# Fitting a nanobody to a ribbon-helix-helix protein

A protein surface that mixes oily and polar side chains poses two problems at once. A binder has to cover the nonpolar groups closely enough to displace water, yet offer partners to any polar groups it buries along the way. Here that surface is a largely helical site on a ribbon-helix-helix domain-containing protein from Alphaproteobacteria, and the binder is a nanobody of 126 residues.

Target sequence: MEKTDLICKNIRIGTHRTSMRLENEIWSALEEIAHREHCKMNAICDLVNHNRPRELSLTAAVRLFIITYFRKAATEEGHFRAGHGKLATLLNTPSNPLPATTHPEISMQDGPRAE

Starting nanobody: QVQLVESGGGLVQAGDSLRLSCAASGRTSSTNAYAWFRQAPGKEREFVAAIIKFLGFTYYADSVRGRFTISKDNAKNTVNLRMNSLKSEDTAIYYCAAASGGWTSLFTNPDGYDYWGQGTQVTVSS

Backbone model:
Amino acid sequence: MEKTDLICKNIRIGTHRTSMRLENEIWSALEEIAHREHCKMNAICDLVNHNRPRELSLTAAVRLFIITYFRKAATEEGHFRAGHGKLATLLNTPSNPLPATTHPEISMQDGPRAE
Amino acid sequence: QVQLVESGGGLVQAGDSLRLSCAASGRTSSTNAYAWFRQAPGKEREFVAAIIKFLGFTYYADSVRGRFTISKDNAKNTVNLRMNSLKSEDTAIYYCAAASGGWTSLFTNPDGYDYWGQGTQVTVSS
């Protein structure tokens, strides 16, 4: 598992500034949303901050917002072009075939529990 | 193309609650945001609250946050402002506004709104 660096940027929220630490990919997604919505990232962060549950940090709320934003735009065609829906096939692909004349190696692995 | 008609204003005492309604009609399907503004005598029109079609997000002026609630009833096509814990400083004409274009970082700016109602008077006595 590779460690992802967090990038710190100062964002104006209403009348004050706050510091946000997010992965570069999250900053890039947020910038894409701002471009699509014809606004500044500050406005999006301010809206997210105003609408987040008190228990959820601003950075967590921004990540959730980004996921929600793009999920609402997802189409079946887009899923197909991205190659989605093939994982079960890949997981069911047999390992190297066992010779018929050897004791079978029972590698009965229950798949990982889906969660 | 969008008509907005406010109702529910009146005279109340400090600490009371009041509910304003804004009935929207016409080509409302292209409307992306609704807002309430208010204007007290001798003052500039000021932003109160907005509700945005995008995910139903809301935004409030600091002076009303925690006391006022904006909501939209899609079945009745009305935008409501419930005002709790009213203060004499809340005395103003309240205007409903709507924006049909893309929303901007300035939805507190009245220039971003294309359609306006006639206003309803709210007077809060101490």

Residues are numbered sequentially along each chain, not by an antibody scheme. Nothing here has been assayed: all structures and effects on binding are computed predictions. Each design is a single edit to the current lead, which at first is the starting nanobody.

## Trp103 to Lys

The first edit exchanges a large aromatic ring in the nanobody's CDR3 for a flexible, positively charged chain. The starting nanobody has no reliable placement on the target, so we cannot say what Trp103 touches. Against the target, the Lys103 variant is predicted to perform worse than the current lead. It has no dependable pose either, which leaves no contacts to explain the drop. Trp103 stays.

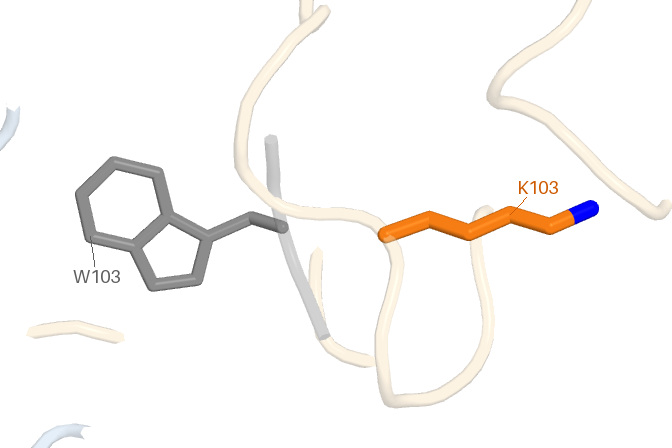
Trp103 to Lys, with the old binder laid onto the new pose, the old side chain gray and the new one orange; target residues, blue in these close-ups, are too distant to appear here. Dashes in these pictures mark polar contacts in a single prediction; some don't hold up in repeat predictions, and the text doesn't count them.

## Phe54 to Leu

In CDR2, Phe54, likewise without assignable contacts, becomes a smaller, branched hydrophobe. The variant is predicted to bind far more strongly than the current lead. A credible pose emerges, with Leu54 lying against the target's Glu37, Phe65 and Tyr69. Leucine plausibly fits beside those two rings where a rigid phenyl group does not, though there is no earlier pose to compare. This design becomes the lead.

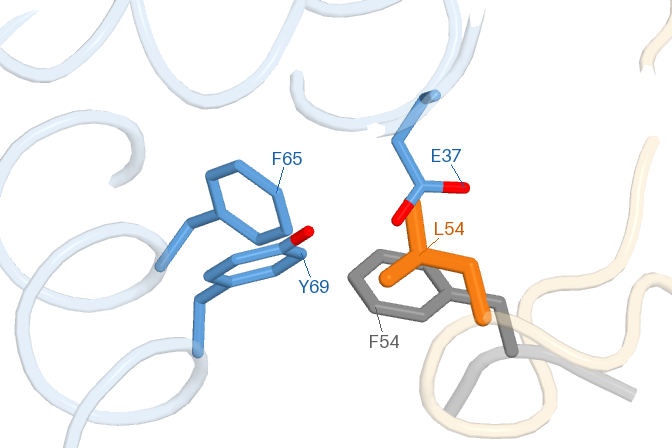
Phe54 to Leu, shown with target residues Glu37, Phe65 and Tyr69.

## Phe107 to Met

Phe107, in CDR3, rests on the target's Leu47. Putting methionine in its place shifts predicted binding unfavorably. Met107 finds no consistent partner, the pose moves, and the nanobody's Tyr59 loses its packing against the target's Asp46 and Leu47. I infer that the ring helps seat the whole binder, a job that a thin, flexible chain does less well. Phe107 is retained.

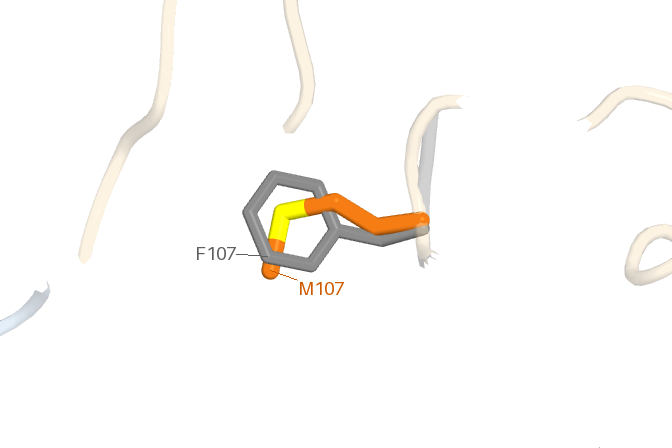
Phe107 to Met, with the old binder laid onto the new pose and no target residue near enough to draw.

## Tyr59 to Lys

Tyr59 of CDR2 hydrogen-bonds to the target's Asp46 and packs against Asp46, Leu47 and His50. With lysine here, the nanobody is expected to perform worse than the current lead. Lys59 forms a salt bridge to Asp46 and still lies along His50, but it gives up Leu47. An ion pair must pay for stripping water from both charges, and this one apparently does not make up for the lost ring. The edit is dropped.

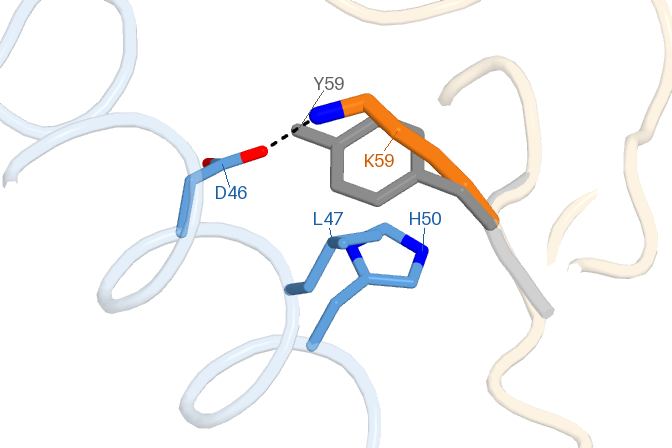
Tyr59 to Lys, shown with target residues Asp46, Leu47 and His50.

## Tyr59 to His

Histidine offers a smaller, more polar ring in place of the tyrosine that spans the target's Asp46, Leu47 and His50. This variant is predicted to bind far less strongly than the current lead, and it can no longer be placed with confidence. Histidine may be too short to reach the carboxylate while covering the leucine, but without a pose that is conjecture. The lead keeps its tyrosine.

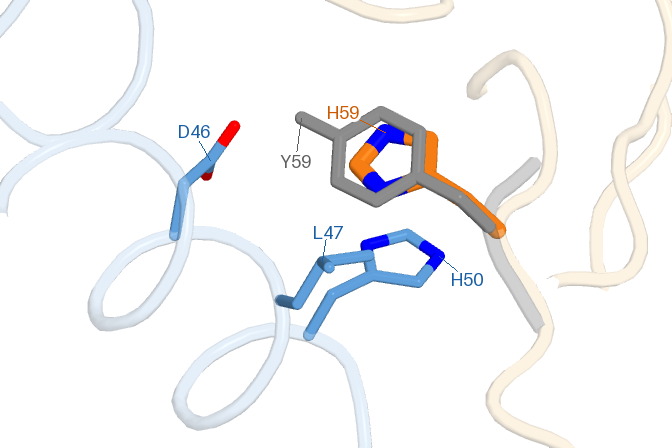
Tyr59 to His, shown with target residues Asp46, Leu47 and His50.

## Leu55 to Met

Leu55, in CDR2, contacts the target's Phe65, Thr68 and Lys72. Introducing methionine moves predicted binding in a favorable direction. Met55 keeps Phe65 and Thr68 and trades Lys72 for Tyr69. Its longer, unbranched chain probably adapts better to this aromatic patch, and thioether sulfur tends to sit well against rings. Met55 joins Leu54 in the new lead.

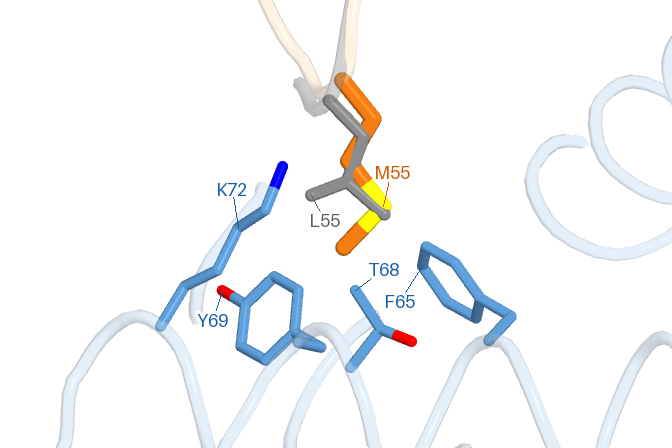
Leu55 to Met, shown with target residues Phe65, Thr68, Tyr69 and Lys72.

## Tyr59 to Trp

This edit enlarges the ring at nanobody position 59, where tyrosine both bonds to the target's Asp46 and covers Leu47 and His50. In the model, the Trp59 variant performs worse than the current lead. The indole packs against all three residues, but the hydrogen bond is gone. Its NH points differently from a tyrosine hydroxyl, and extra surface seems not to compensate. Tryptophan is not adopted.

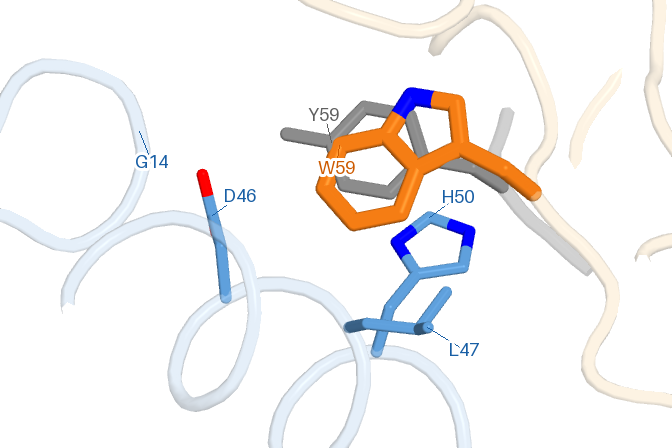
Tyr59 to Trp, shown with target residues Gly14, Asp46, Leu47 and His50.

## Leu54 to Gly

Glycine removes the CDR2 side chain that lies against the target's Glu37, Phe65 and Tyr69. The computed binding is far weaker than that of the current lead. Gly54 only grazes the target's Lys72, and neighboring Met55 loses its hold on Thr68. Glycine presumably leaves a gap and loosens the loop. Taken with the phenylalanine result, this suggests that position 54 needs a hydrophobe of intermediate size, and Leu54 remains.

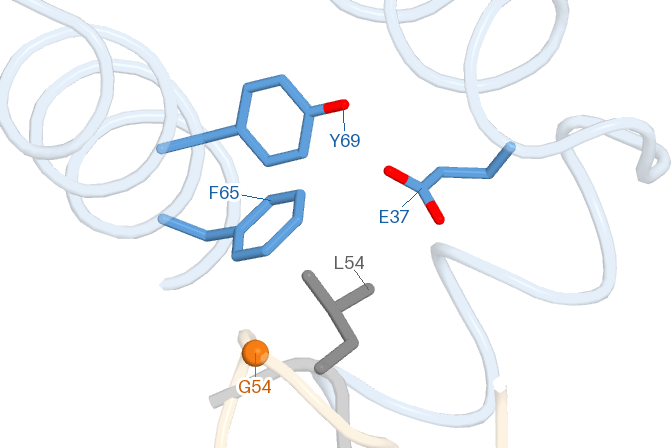
Leu54 to Gly, shown with target residues Glu37, Phe65 and Tyr69.

## Phe57 to Ile

Phe57 of CDR2 touches the target's Leu47, Val48, Asn51 and Phe65. Substituting isoleucine shifts predicted binding sharply for the worse, and no trustworthy pose survives. Isoleucine is hydrophobic too, so the likely issue is shape: a short, β-branched chain cannot reach from Leu47 across to Phe65 as a flat ring does. The lead retains Phe57.

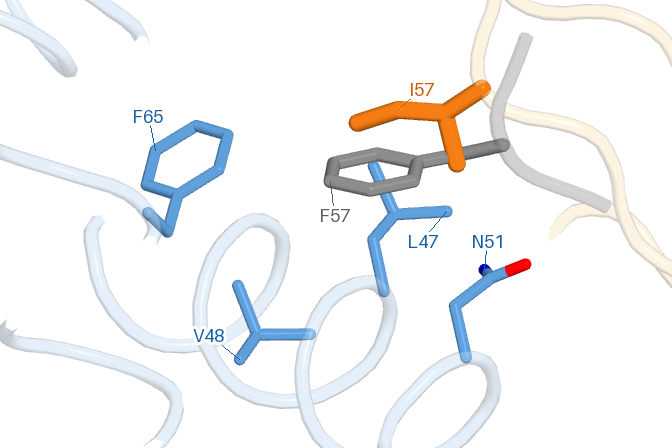
Phe57 to Ile, shown with target residues Leu47, Val48, Asn51 and Phe65.

## Tyr59 to Arg

Arginine brings a planar, charged group to the place where the nanobody's Tyr59 meets the target's Asp46, Leu47 and His50. The variant is predicted to perform worse against the target than the current lead. Like lysine, Arg59 makes a salt bridge with Asp46 and packs against His50 while leaving Leu47. Pairing with the acid again appears insufficient without the nonpolar contact, and the edit is set aside.

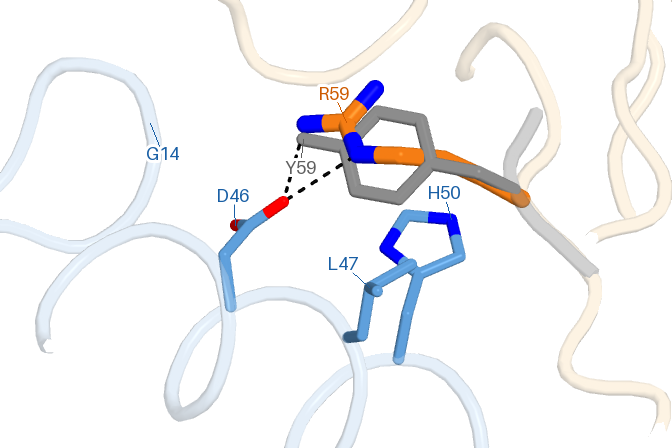
Tyr59 to Arg, shown with target residues Gly14, Asp46, Leu47 and His50.

## Tyr59 to Leu

Here a purely aliphatic side chain replaces the nanobody's Tyr59, with its hydrogen bond to the target's Asp46 and its packing on Leu47 and His50. The variant is expected to bind far less strongly than the current lead. Leu59 still touches Leu47 and His50 but abandons Asp46 altogether, and the nanobody's Met55 comes away from the target's Tyr69. A short residue here may unsettle the rest of CDR2, which would also fit the histidine result. The lead is unchanged.

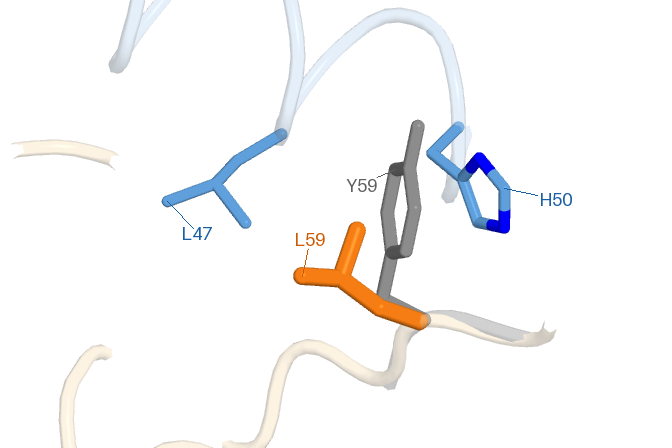
Tyr59 to Leu, with the old binder laid onto the new pose and target residues Leu47 and His50 drawn.

## Thr104 to Asp

Thr104, in CDR3, only brushes His38 and Cys39 in a target loop. Placing aspartate here leaves predicted binding about where it was. Asp104 makes a glancing contact with His38 alone. The position probably stays exposed to water at the rim of the interface, where a new charge gains and costs little. Thr104 is kept.

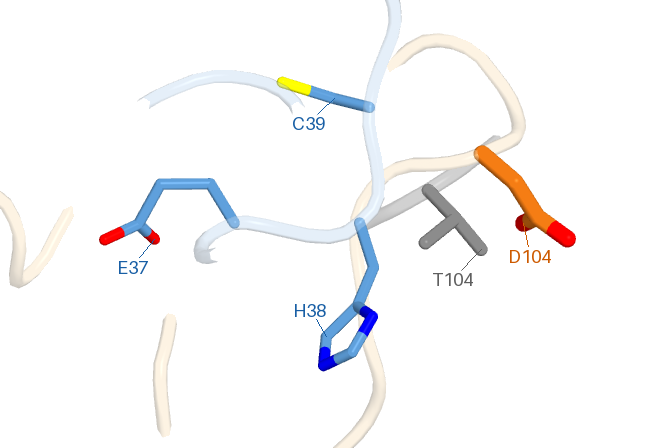
Thr104 to Asp, shown with target residues Glu37, His38 and Cys39.

## Ile52 to Phe

Ile52 of CDR2, which packs against the target's Leu47, becomes an aromatic residue. The Phe52 variant is predicted to outperform the current lead. Its partner is still Leu47, so the identity of the contacts does not explain the gain. The broader ring may cover that leucine more fully, alongside the nanobody's Phe57, Tyr59 and Phe107. Phe52 is carried forward with Leu54 and Met55.

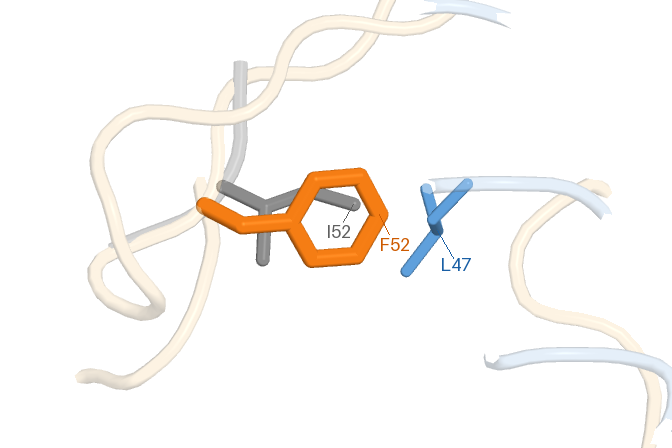
Ile52 to Phe, shown with target residue Leu47.

## Ser100 to Val

Ser100 in CDR3 has no persistent contact with the target, and valine makes the position nonpolar. The variant is modelled as binding about as strongly as the current lead. Val100 does not engage the target either, so the added hydrophobic surface presumably has nothing to work against. The lead keeps Ser100.

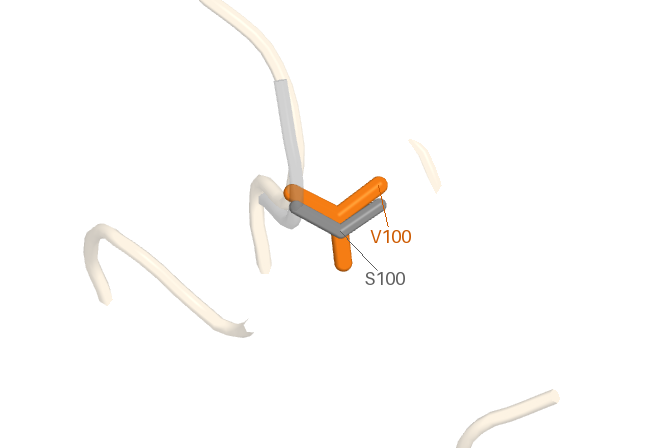
Ser100 to Val, with no target residue close enough to be drawn.

## Tyr59 to Phe

This edit removes only the hydroxyl through which the nanobody's Tyr59 bonds to the target's Asp46, leaving the ring that lies against Asp46, Leu47 and His50. It shifts predicted binding unfavorably. Phe59 preserves the packing with all three but cannot make the hydrogen bond, which is the cleanest evidence that the hydroxyl contributes. Tyrosine stays, apparently because it alone among the residues tried both bonds to Asp46 and covers Leu47.

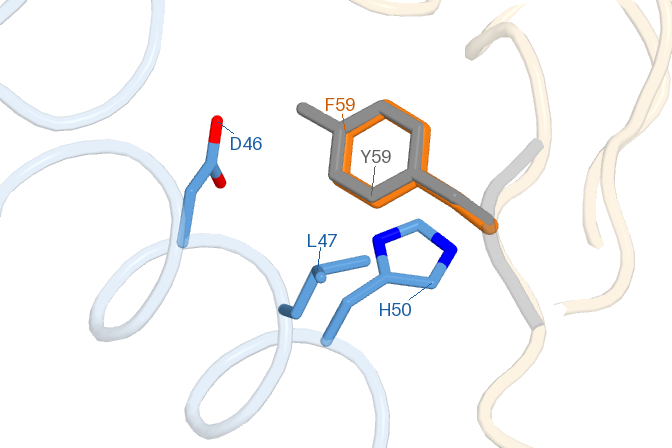
Tyr59 to Phe, shown with target residues Asp46, Leu47 and His50.

## The resulting nanobody

The best design overall carries Phe54 to Leu, Leu55 to Met and Ile52 to Phe, all in CDR2. It is predicted to bind far better than the starting nanobody, although confidence in its interface is only moderate.

Final sequence: QVQLVESGGGLVQAGDSLRLSCAASGRTSSTNAYAWFRQAPGKEREFVAAIFKLMGFTYYADSVRGRFTISKDNAKNTVNLRMNSLKSEDTAIYYCAAASGGWTSLFTNPDGYDYWGQGTQVTVSS

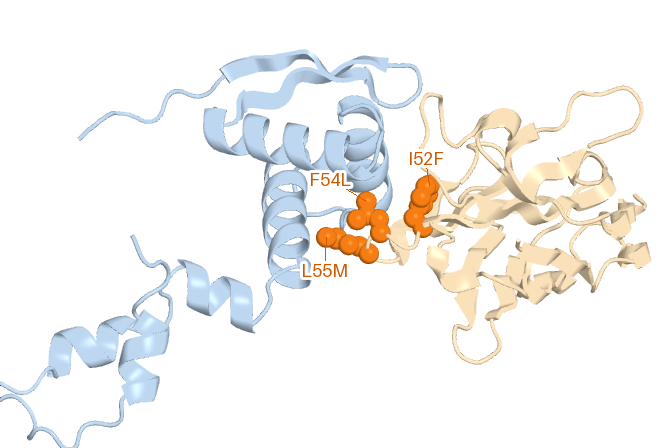
The whole final complex, with the target pale blue, the nanobody pale orange and the side chains that differ from the start as orange spheres.

## What this target wants from a binder

The predictions favor a binder that surrounds the target's Leu47 with aromatic rings, supplied here by Phe52, Phe57, Tyr59 and Phe107. Phe57 also reaches toward a second patch, the target's Phe65, Thr68 and Tyr69. That patch does best with medium-sized nonaromatic hydrophobes, leucine at binder position 54 and methionine at 55. At position 59 the preference is for tyrosine, whose ring packs while its hydroxyl satisfies the target's Asp46.

Hydrogen bonds complete the modelled interface. The nanobody's Thr58 bonds to the target's Asn51, framework residues Tyr60 and Arg65 bond to His50, and Trp103 pairs backbone to backbone with His38. These look worth preserving, though no edit isolates their contribution.

The predictions argue against replacing the rings at binder positions 57, 59 and 107 with aliphatic chains, or trading Tyr59 for another ring or a salt bridge. They also disfavor phenylalanine or glycine at 54, and lysine at 103, though that was tried only in the starting nanobody. The edits at 100 and 104, which scarcely meet the target if at all, offer no predicted gain.